# A nanobody against an IclR-ED domain-containing protein, change by change

The surface this nanobody covers centres on a helix, where exposed hydrophobic side chains lie among polar ones, and extends to a neighbouring strand and loop. It belongs to an IclR-ED domain-containing protein from Gandjariella thermophila.

Target sequence: MSFLTGNKRGLSNLYLKRKEAALFQEIPPINGYPAVIFDEYADQRSRGACSVAVGMSDTLILAVPVQGTPQTKDPCGIAQQAAGLIIENIKGGV

Starting nanobody: QVQLQESGGGLVQAGGSLRLSCAASGTVSSIIFMGWYRQAPGKERELVAGITSNGRTKYADSVKSRFTISRDNAKNTVYLQMNSLKPEDTAVYYCAALDIAGRPTFYWGQGTQVTVSS

A model of the two together, with the target as the first chain:
Amino acid sequence: MSFLTGNKRGLSNLYLKRKEAALFQEIPPINGYPAVIFDEYADQRSRGACSVAVGMSDTLILAVPVQGTPQTKDPCGIAQQAAGLIIENIKGGV
Amino acid sequence: QVQLQESGGGLVQAGGSLRLSCAASGTVSSIIFMGWYRQAPGKERELVAGITSNGRTKYADSVKSRFTISRDNAKNTVYLQMNSLKPEDTAVYYCAALDIAGRPTFYWGQGTQVTVSS
Repeated sequence: MSFLTGNKRGLSNLYLKRKEAALFQEIPPINGYPAVIFDEYADQRSRGACSVAVGMSDTLILAVPVQGTPQTKDPCGIAQQAAGLIIENIKGGV
Repeated sequence: QVQLQESGGGLVQAGGSLRLSCAASGTVSSIIFMGWYRQAPGKERELVAGITSNGRTKYADSVKSRFTISRDNAKNTVYLQMNSLKPEDTAVYYCAALDIAGRPTFYWGQGTQVTVSS
């Protein structure tokens, strides 16, 4: 059985690394697209950094990094907001 | 590379107004969002107001009807008009810009202090 056959929309390679990644968290879909918080090498949230990956299609991931300072207390929320804005821009713009 | 320059913060009494400005420079043609986040001591940085490249605005519920964001595209500058200020609005306000020329990157200003006295 492969847990990678669901509606992960391009996130399959990240799910293969789930046990080995320093940070992997499933989050609610962003604008209807599946999304995870992912960092292969280090959990950098205490330094104000967080990256969100959004599965845009079976072969395409949108990666949205946020870099802040140690005083940035919710970098992952900021990254999720940014991902939503990018998705809106792609869908609504020319 | 994008650089952000904030101005307009300060001390004001409750009920007063302030106007913040943020000018973007550098490679600005692929910025799709500019906006203001704020962070009070001990709290998370939160979106206050933002404006997309196609002109859509977004506001935190706590500032709706009191704050207005606008953009001068010729100057790559956003403004935040803050009216009817409350002590709860006291925070460091950070300008932010989301650029998508390559890897999506969120750029931050240095922050400007807004203090609202009761």

All structures and outcomes here are computed rather than measured, with each effect judged from a predicted interface. Each design is built on and compared with the reference, the best design so far. Numbering is sequential along each chain and follows no antibody scheme.

## Design 1: S53L and P104L

In the nanobody, Ser53 of CDR2 grazes target Asn89, and Pro104 of CDR3 rests on target Ile86. Predicted affinity falls with the two leucines. The model cannot place this variant reliably, so contacts offer no explanation.

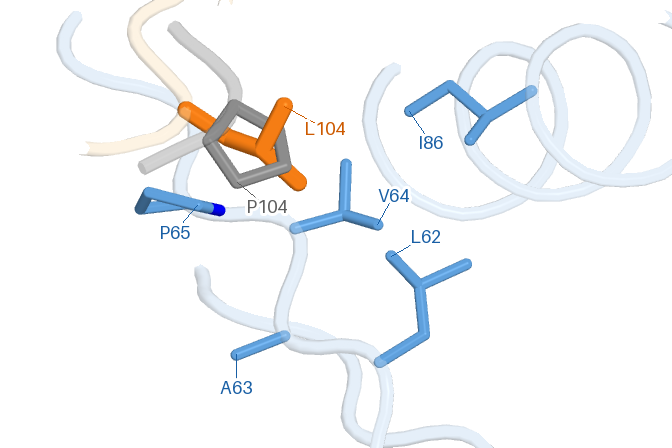
P104L is shown near target Leu62, Pro65 and Ile86, with the old side chain gray, the new one orange and target residues blue. Here and below, any dashes link polar atoms that lie close in one sampled model; the description keeps to bonds found in a majority of the models.

## Design 2: I100L and P104T

Both original CDR3 residues, Ile100 and Pro104, lean on target Ile86. The design underperforms in silico and has no dependable binding geometry. Reshaping two neighbours of one hydrophobic side chain may loosen the fit.

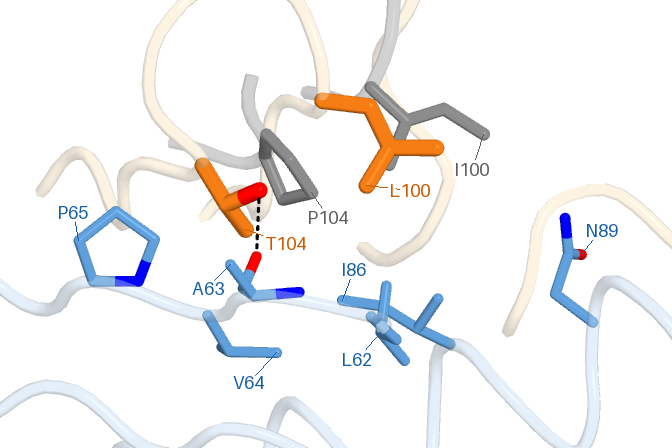
P104T and I100L are shown with target Pro65, Ile86 and Asn89.

## Design 3: R56T and P104Y

CDR2 Arg56 forms a salt bridge with target Glu88, while binder Pro104 meets target Ile86. The pair is predicted to destabilize the complex. No clear pose emerges, but threonine cannot supply the positive charge, and tyrosine may be too bulky.

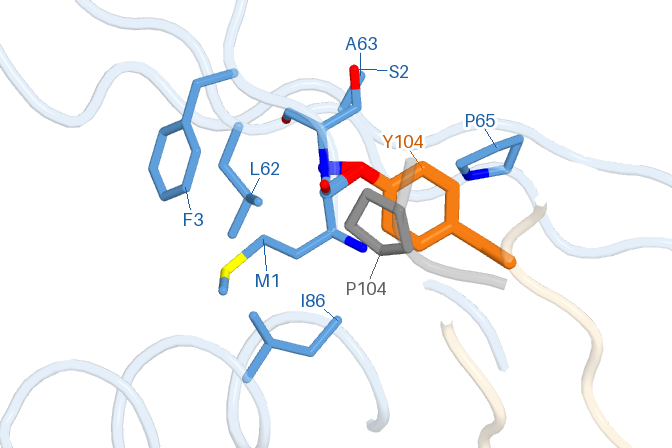
P104Y is shown with target Met1, Phe3, Leu62 and Ile86.

## Design 4: I32F and L98V

CDR1 Ile32 touches target Ile86 and Asn89, and CDR3 Leu98 touches target Ala82 and Ile86. The changes are predicted to be damaging, and placement is uncertain. Phenylalanine might crowd the helix, or the shorter valine might leave a gap.

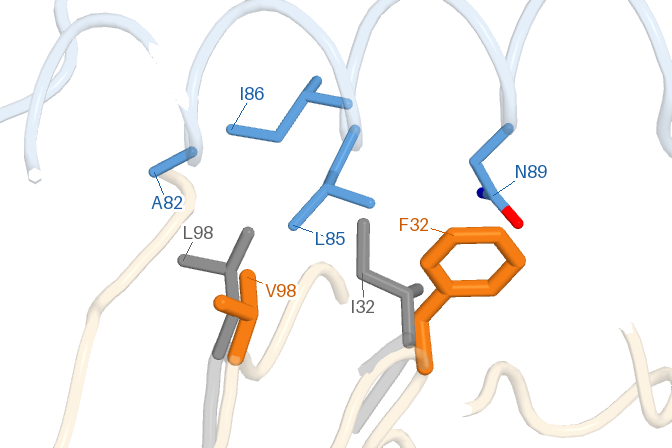
I32F and L98V are overlaid on the reference pose beside target Ala82, Ile86 and Asn89.

## Design 5: S30G and N54R

Neither Ser30 in CDR1 nor Asn54 in CDR2 contacts the target consistently. Predicted affinity rises, and this design replaces the start as the reference.

Binder Arg54 hydrogen-bonds to the backbone of target Gly93 and lies against Val94, while Gly30 makes no steady contact. Binder Arg45, Arg56 and Phe106 also gain contacts with target Thr72, Val94 and Val66, respectively. Arginine's long reach to the target's tail is a plausible cause, although the glycine could contribute.

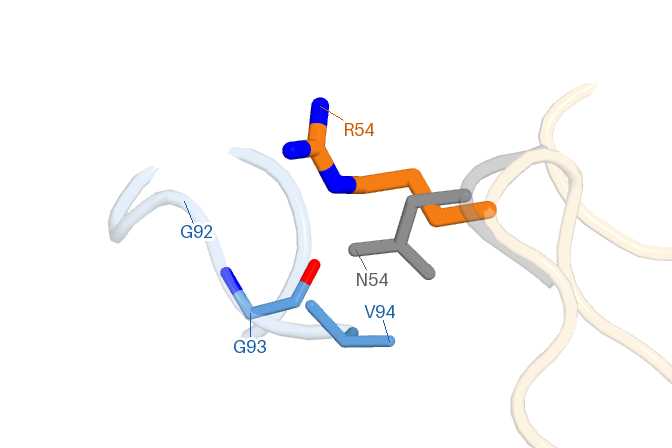
N54R is shown with target Gly92, Gly93 and Val94.

## Design 6: F33I and L98R

CDR1 Phe33 sits on target Leu85, and binder Leu98 covers target Ala82, Leu85 and Ile86. Predicted affinity falls sharply. With no reliable pose, one can only suspect the cost of burying a charge against this hydrophobic patch, or of losing the aromatic ring.

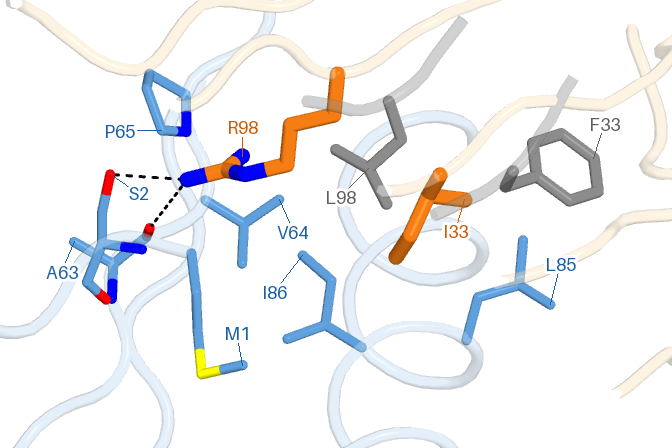
L98R and F33I are shown with target Pro65, Leu85 and Ile86.

## Design 7: F106Y

CDR3 Phe106 contacts target Val66, Ile78 and Ala82. Tyrosine is predicted to be tolerated, with no clear gain, so the reference stays. Its ring loses Val66 but keeps the two helix contacts, suggesting that the hydroxyl adds little.

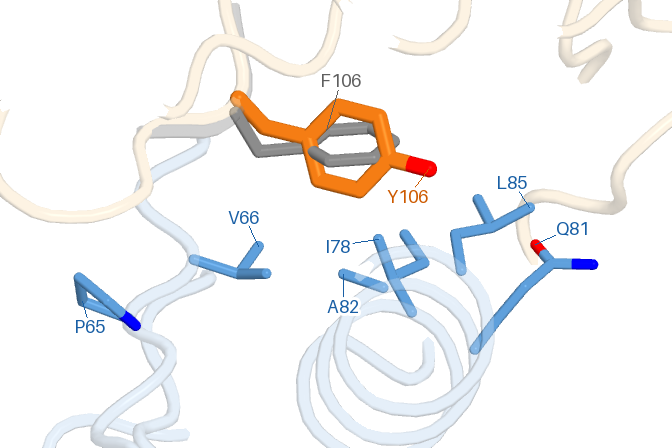
F106Y is shown with target Val66, Ile78 and Ala82.

## Design 8: I32N and R56K

Binder Ile32 lies against target Ile86 and Asn89, and binder Arg56 pairs with target Glu88 and touches Val94. The design underperforms badly in silico and cannot be placed with confidence. Since lysine preserves the charge, the polar asparagine is the likelier culprit, though neither change is tested alone.

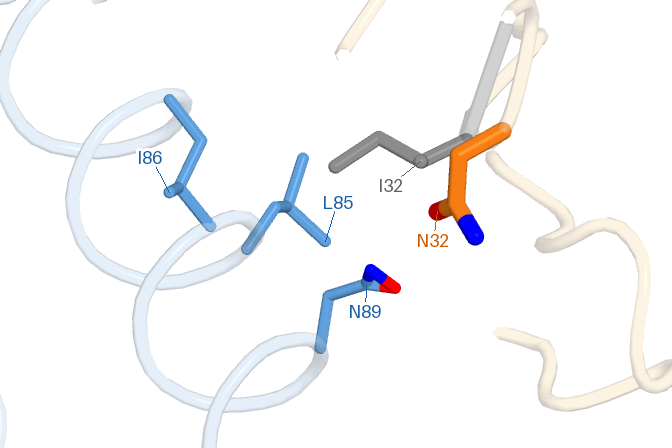
I32N is overlaid on the reference pose near target Leu85, Ile86 and Asn89.

## Design 9: L98I and I100L

In CDR3, Leu98 spans target Ala82, Leu85 and Ile86, and Ile100 shares Ile86. Swapping these isomers is predicted to destabilize the complex.

Both keep their partners, but binder Pro104 shifts from target Ile86 to Leu62, and binder Arg56 loses its salt bridge to target Glu88. Altered branching may therefore disturb the fit elsewhere.

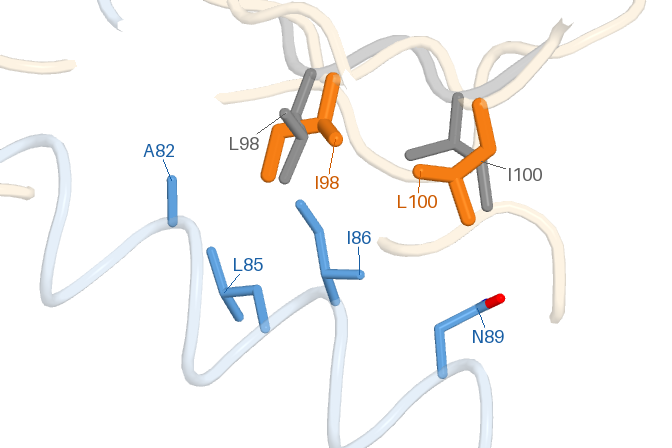
L98I and I100L are shown with target Ala82, Leu85 and Ile86.

## Design 10: R54F and L98Q

Binder Arg54 engages target Gly93 and Val94, while binder Leu98 covers the helix's hydrophobic face. The pair is predicted to be severely damaging, leaving no trustworthy pose. Phenylalanine's side chain cannot donate arginine's hydrogen bond, and glutamine probably suits the nonpolar patch poorly.

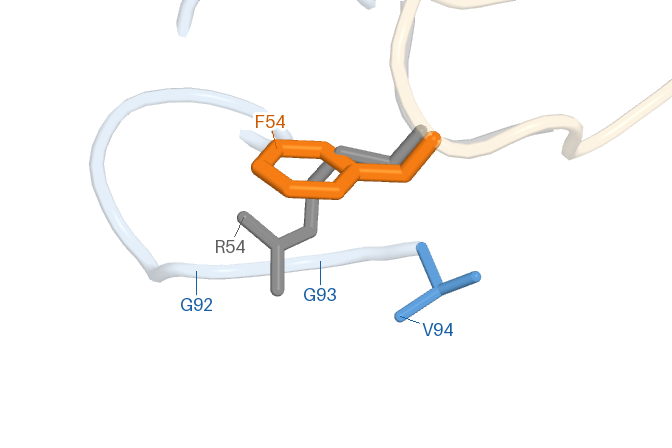
R54F is overlaid on the reference pose beside target Gly92, Gly93 and Val94.

## Design 11: S53N and D99S

In the reference, CDR2 Ser53 and CDR3 Asp99 have no persistent target partner. This design outperforms it in silico, and both changes carry forward.

Binder Asn53 hydrogen-bonds to target Asn89, probably because its amide reaches farther than serine's hydroxyl. Ser99 still lacks a partner, although removing a charge there could help indirectly.

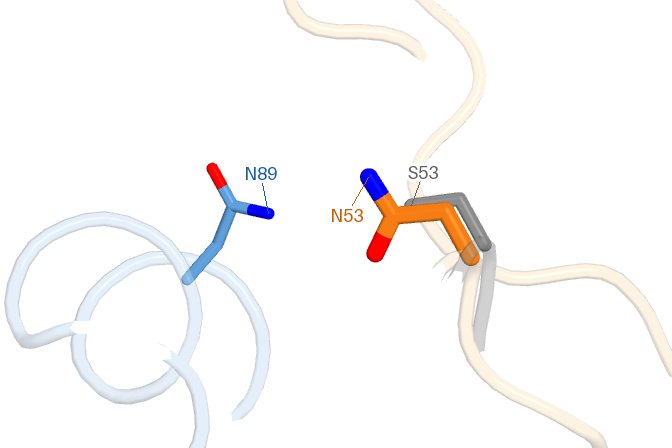
S53N is shown with target Asn89.

## Design 12: F106L

Binder Phe106 now rests on target Ile78 and Ala82. Leucine is predicted to be advantageous, making this the new reference.

Leu106 only brushes target Val66 and Ile78. In the framework, Arg45 gains contact with Ile78, while Trp108 loses a hydrogen bond to the backbone of target Gln67. The smaller side chain may let the framework settle against the helix, but the contacts do not clearly explain the gain.

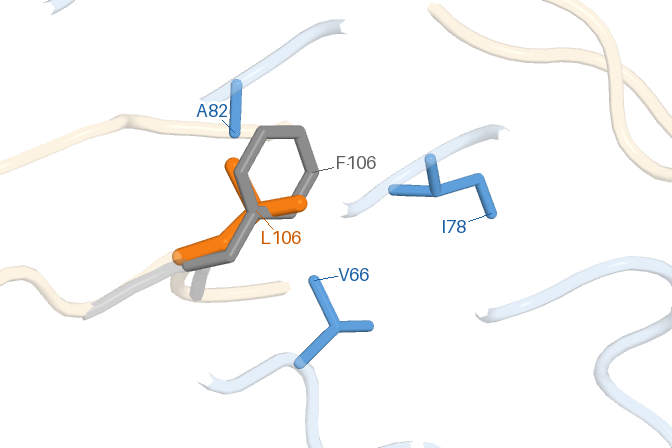
F106L is shown with target Val66, Ile78 and Ala82.

## Design 13: I32L and F33Y

In CDR1, Ile32 meets target Ile86 and Asn89, and Phe33 meets target Leu85. Predicted affinity falls steeply, and the binding geometry is unresolved. Both changes are chemically conservative, which suggests that at least one position has tight requirements.

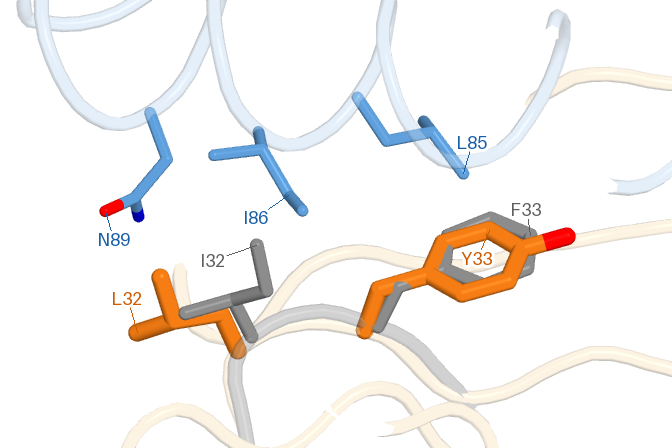
I32L and F33Y are overlaid on the reference pose with target Leu85, Ile86 and Asn89.

## Design 14: I100L and P104D

Binder Ile100 and Pro104 both touch target Ile86. The changes are predicted to destabilize the complex strongly. Leu100 keeps Ile86 and adds target Met1, but Asp104 has no stable contact. A carboxylate is probably a poor substitute for proline's rigid, nonpolar ring, though the leucine may share the blame.

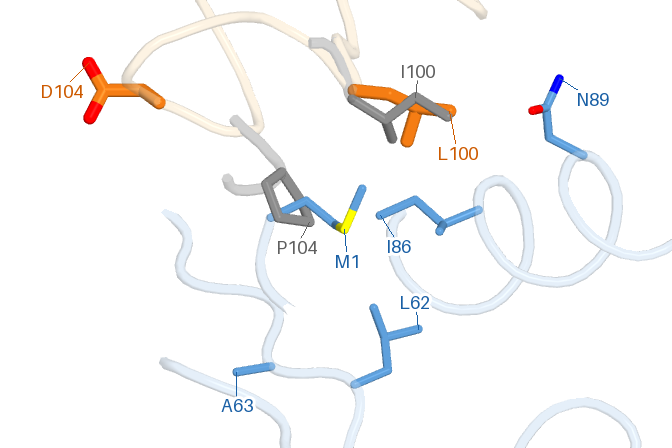
I100L and P104D are shown with target Met1, Leu62 and Ile86.

## Design 15: F33Y and R54G

Binder Phe33 covers target Leu85, and in this reference binder Arg54 lies against target Gly92. The design underperforms by a wide margin in silico.

Tyr33 retains Leu85, while Gly54 only skims target Val94. Framework Tyr37 loses its hydrogen bond to target Gln81, and Glu44 and Arg45 lose contact with target Asp74 and Ile78, respectively. Either change might shift the whole nanobody.

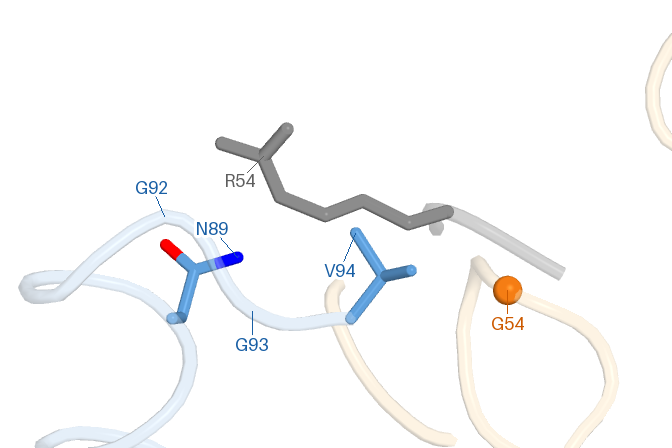
R54G is shown with target Asn89, Gly92 and Val94.

## Design 16: N53T and R54I

In CDR2, Asn53 hydrogen-bonds to target Asn89, and Arg54 touches target Gly92. Replacing both is predicted to be very damaging. Thr53 loses the bond, and Ile54 scarcely reaches target Gly93 and Val94. These short, branched side chains seem unable to span the gap.

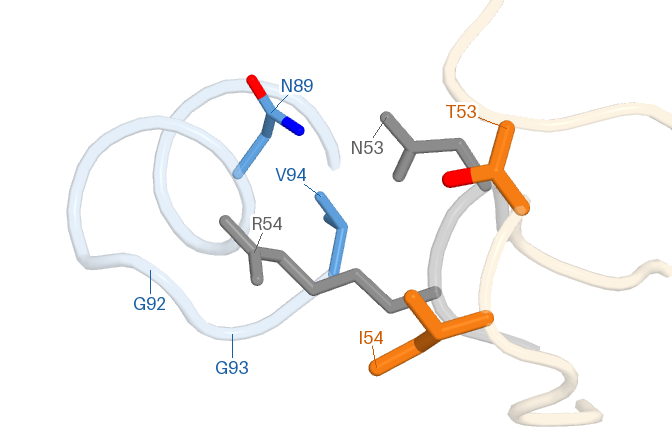
R54I and N53T are shown with target Asn89, Gly92, Gly93 and Val94.

## Design 17: S99N and L106F

In CDR3, Ser99 has no regular partner, and Leu106 lightly touches target Val66 and Ile78. Predicted affinity falls substantially.

Phe106 regains target Ile78 and Ala82, but binder Arg45 loses target Thr72 and Ile78, and binder Asn53 loses its bond to target Asn89. This fits the idea that the ring holds the framework away, although Asn99 may also matter.

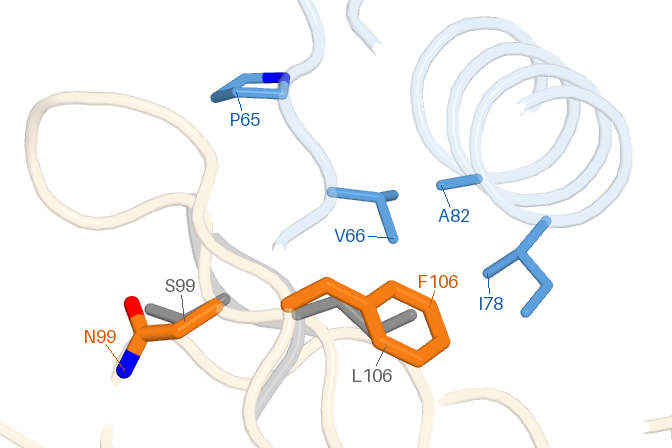
L106F and S99N are shown with target Val66, Ile78 and Ala82.

## The final design: S30G, S53N, N54R, D99S and F106L

Design 12 is the best overall. It far outperforms the start in silico, with a moderately confident predicted interface.

Final sequence: QVQLQESGGGLVQAGGSLRLSCAASGTVSGIIFMGWYRQAPGKERELVAGITNRGRTKYADSVKSRFTISRDNAKNTVYLQMNSLKPEDTAVYYCAALSIAGRPTLYWGQGTQVTVSS

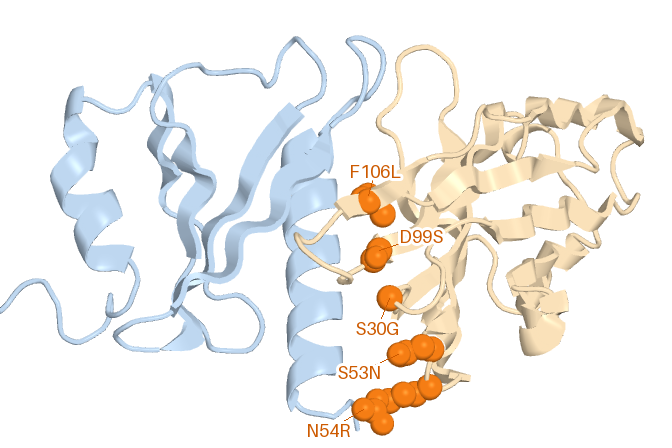
The whole final complex is shown with the target pale blue, the binder pale orange and the changed side chains as orange spheres.

## What this target wants from a binder

The predictions favor closely fitted hydrophobic cover for target Ala82, Leu85 and Ile86, supplied by binder Ile32, Phe33, Leu98, Ile100 and Pro104. Near target Ile78, they prefer leucine to an aromatic ring at binder position 106, with framework Tyr37, Arg45 and Trp108 providing the packing.

Around this core, they favor polar side chains with enough reach: binder Asn53 for target Asn89, Arg54 and Arg56 for the target's tail, and Lys58 for target Glu88. Framework Tyr37 and Gln39 add hydrogen bonds to target Gln81 and the Gln71 backbone.

They argue against shortening binder residues 53 and 54, adding charge or polarity to the hydrophobic core, or assuming that conservative swaps there are safe. These warnings come from paired changes, so each individual residue's share remains uncertain.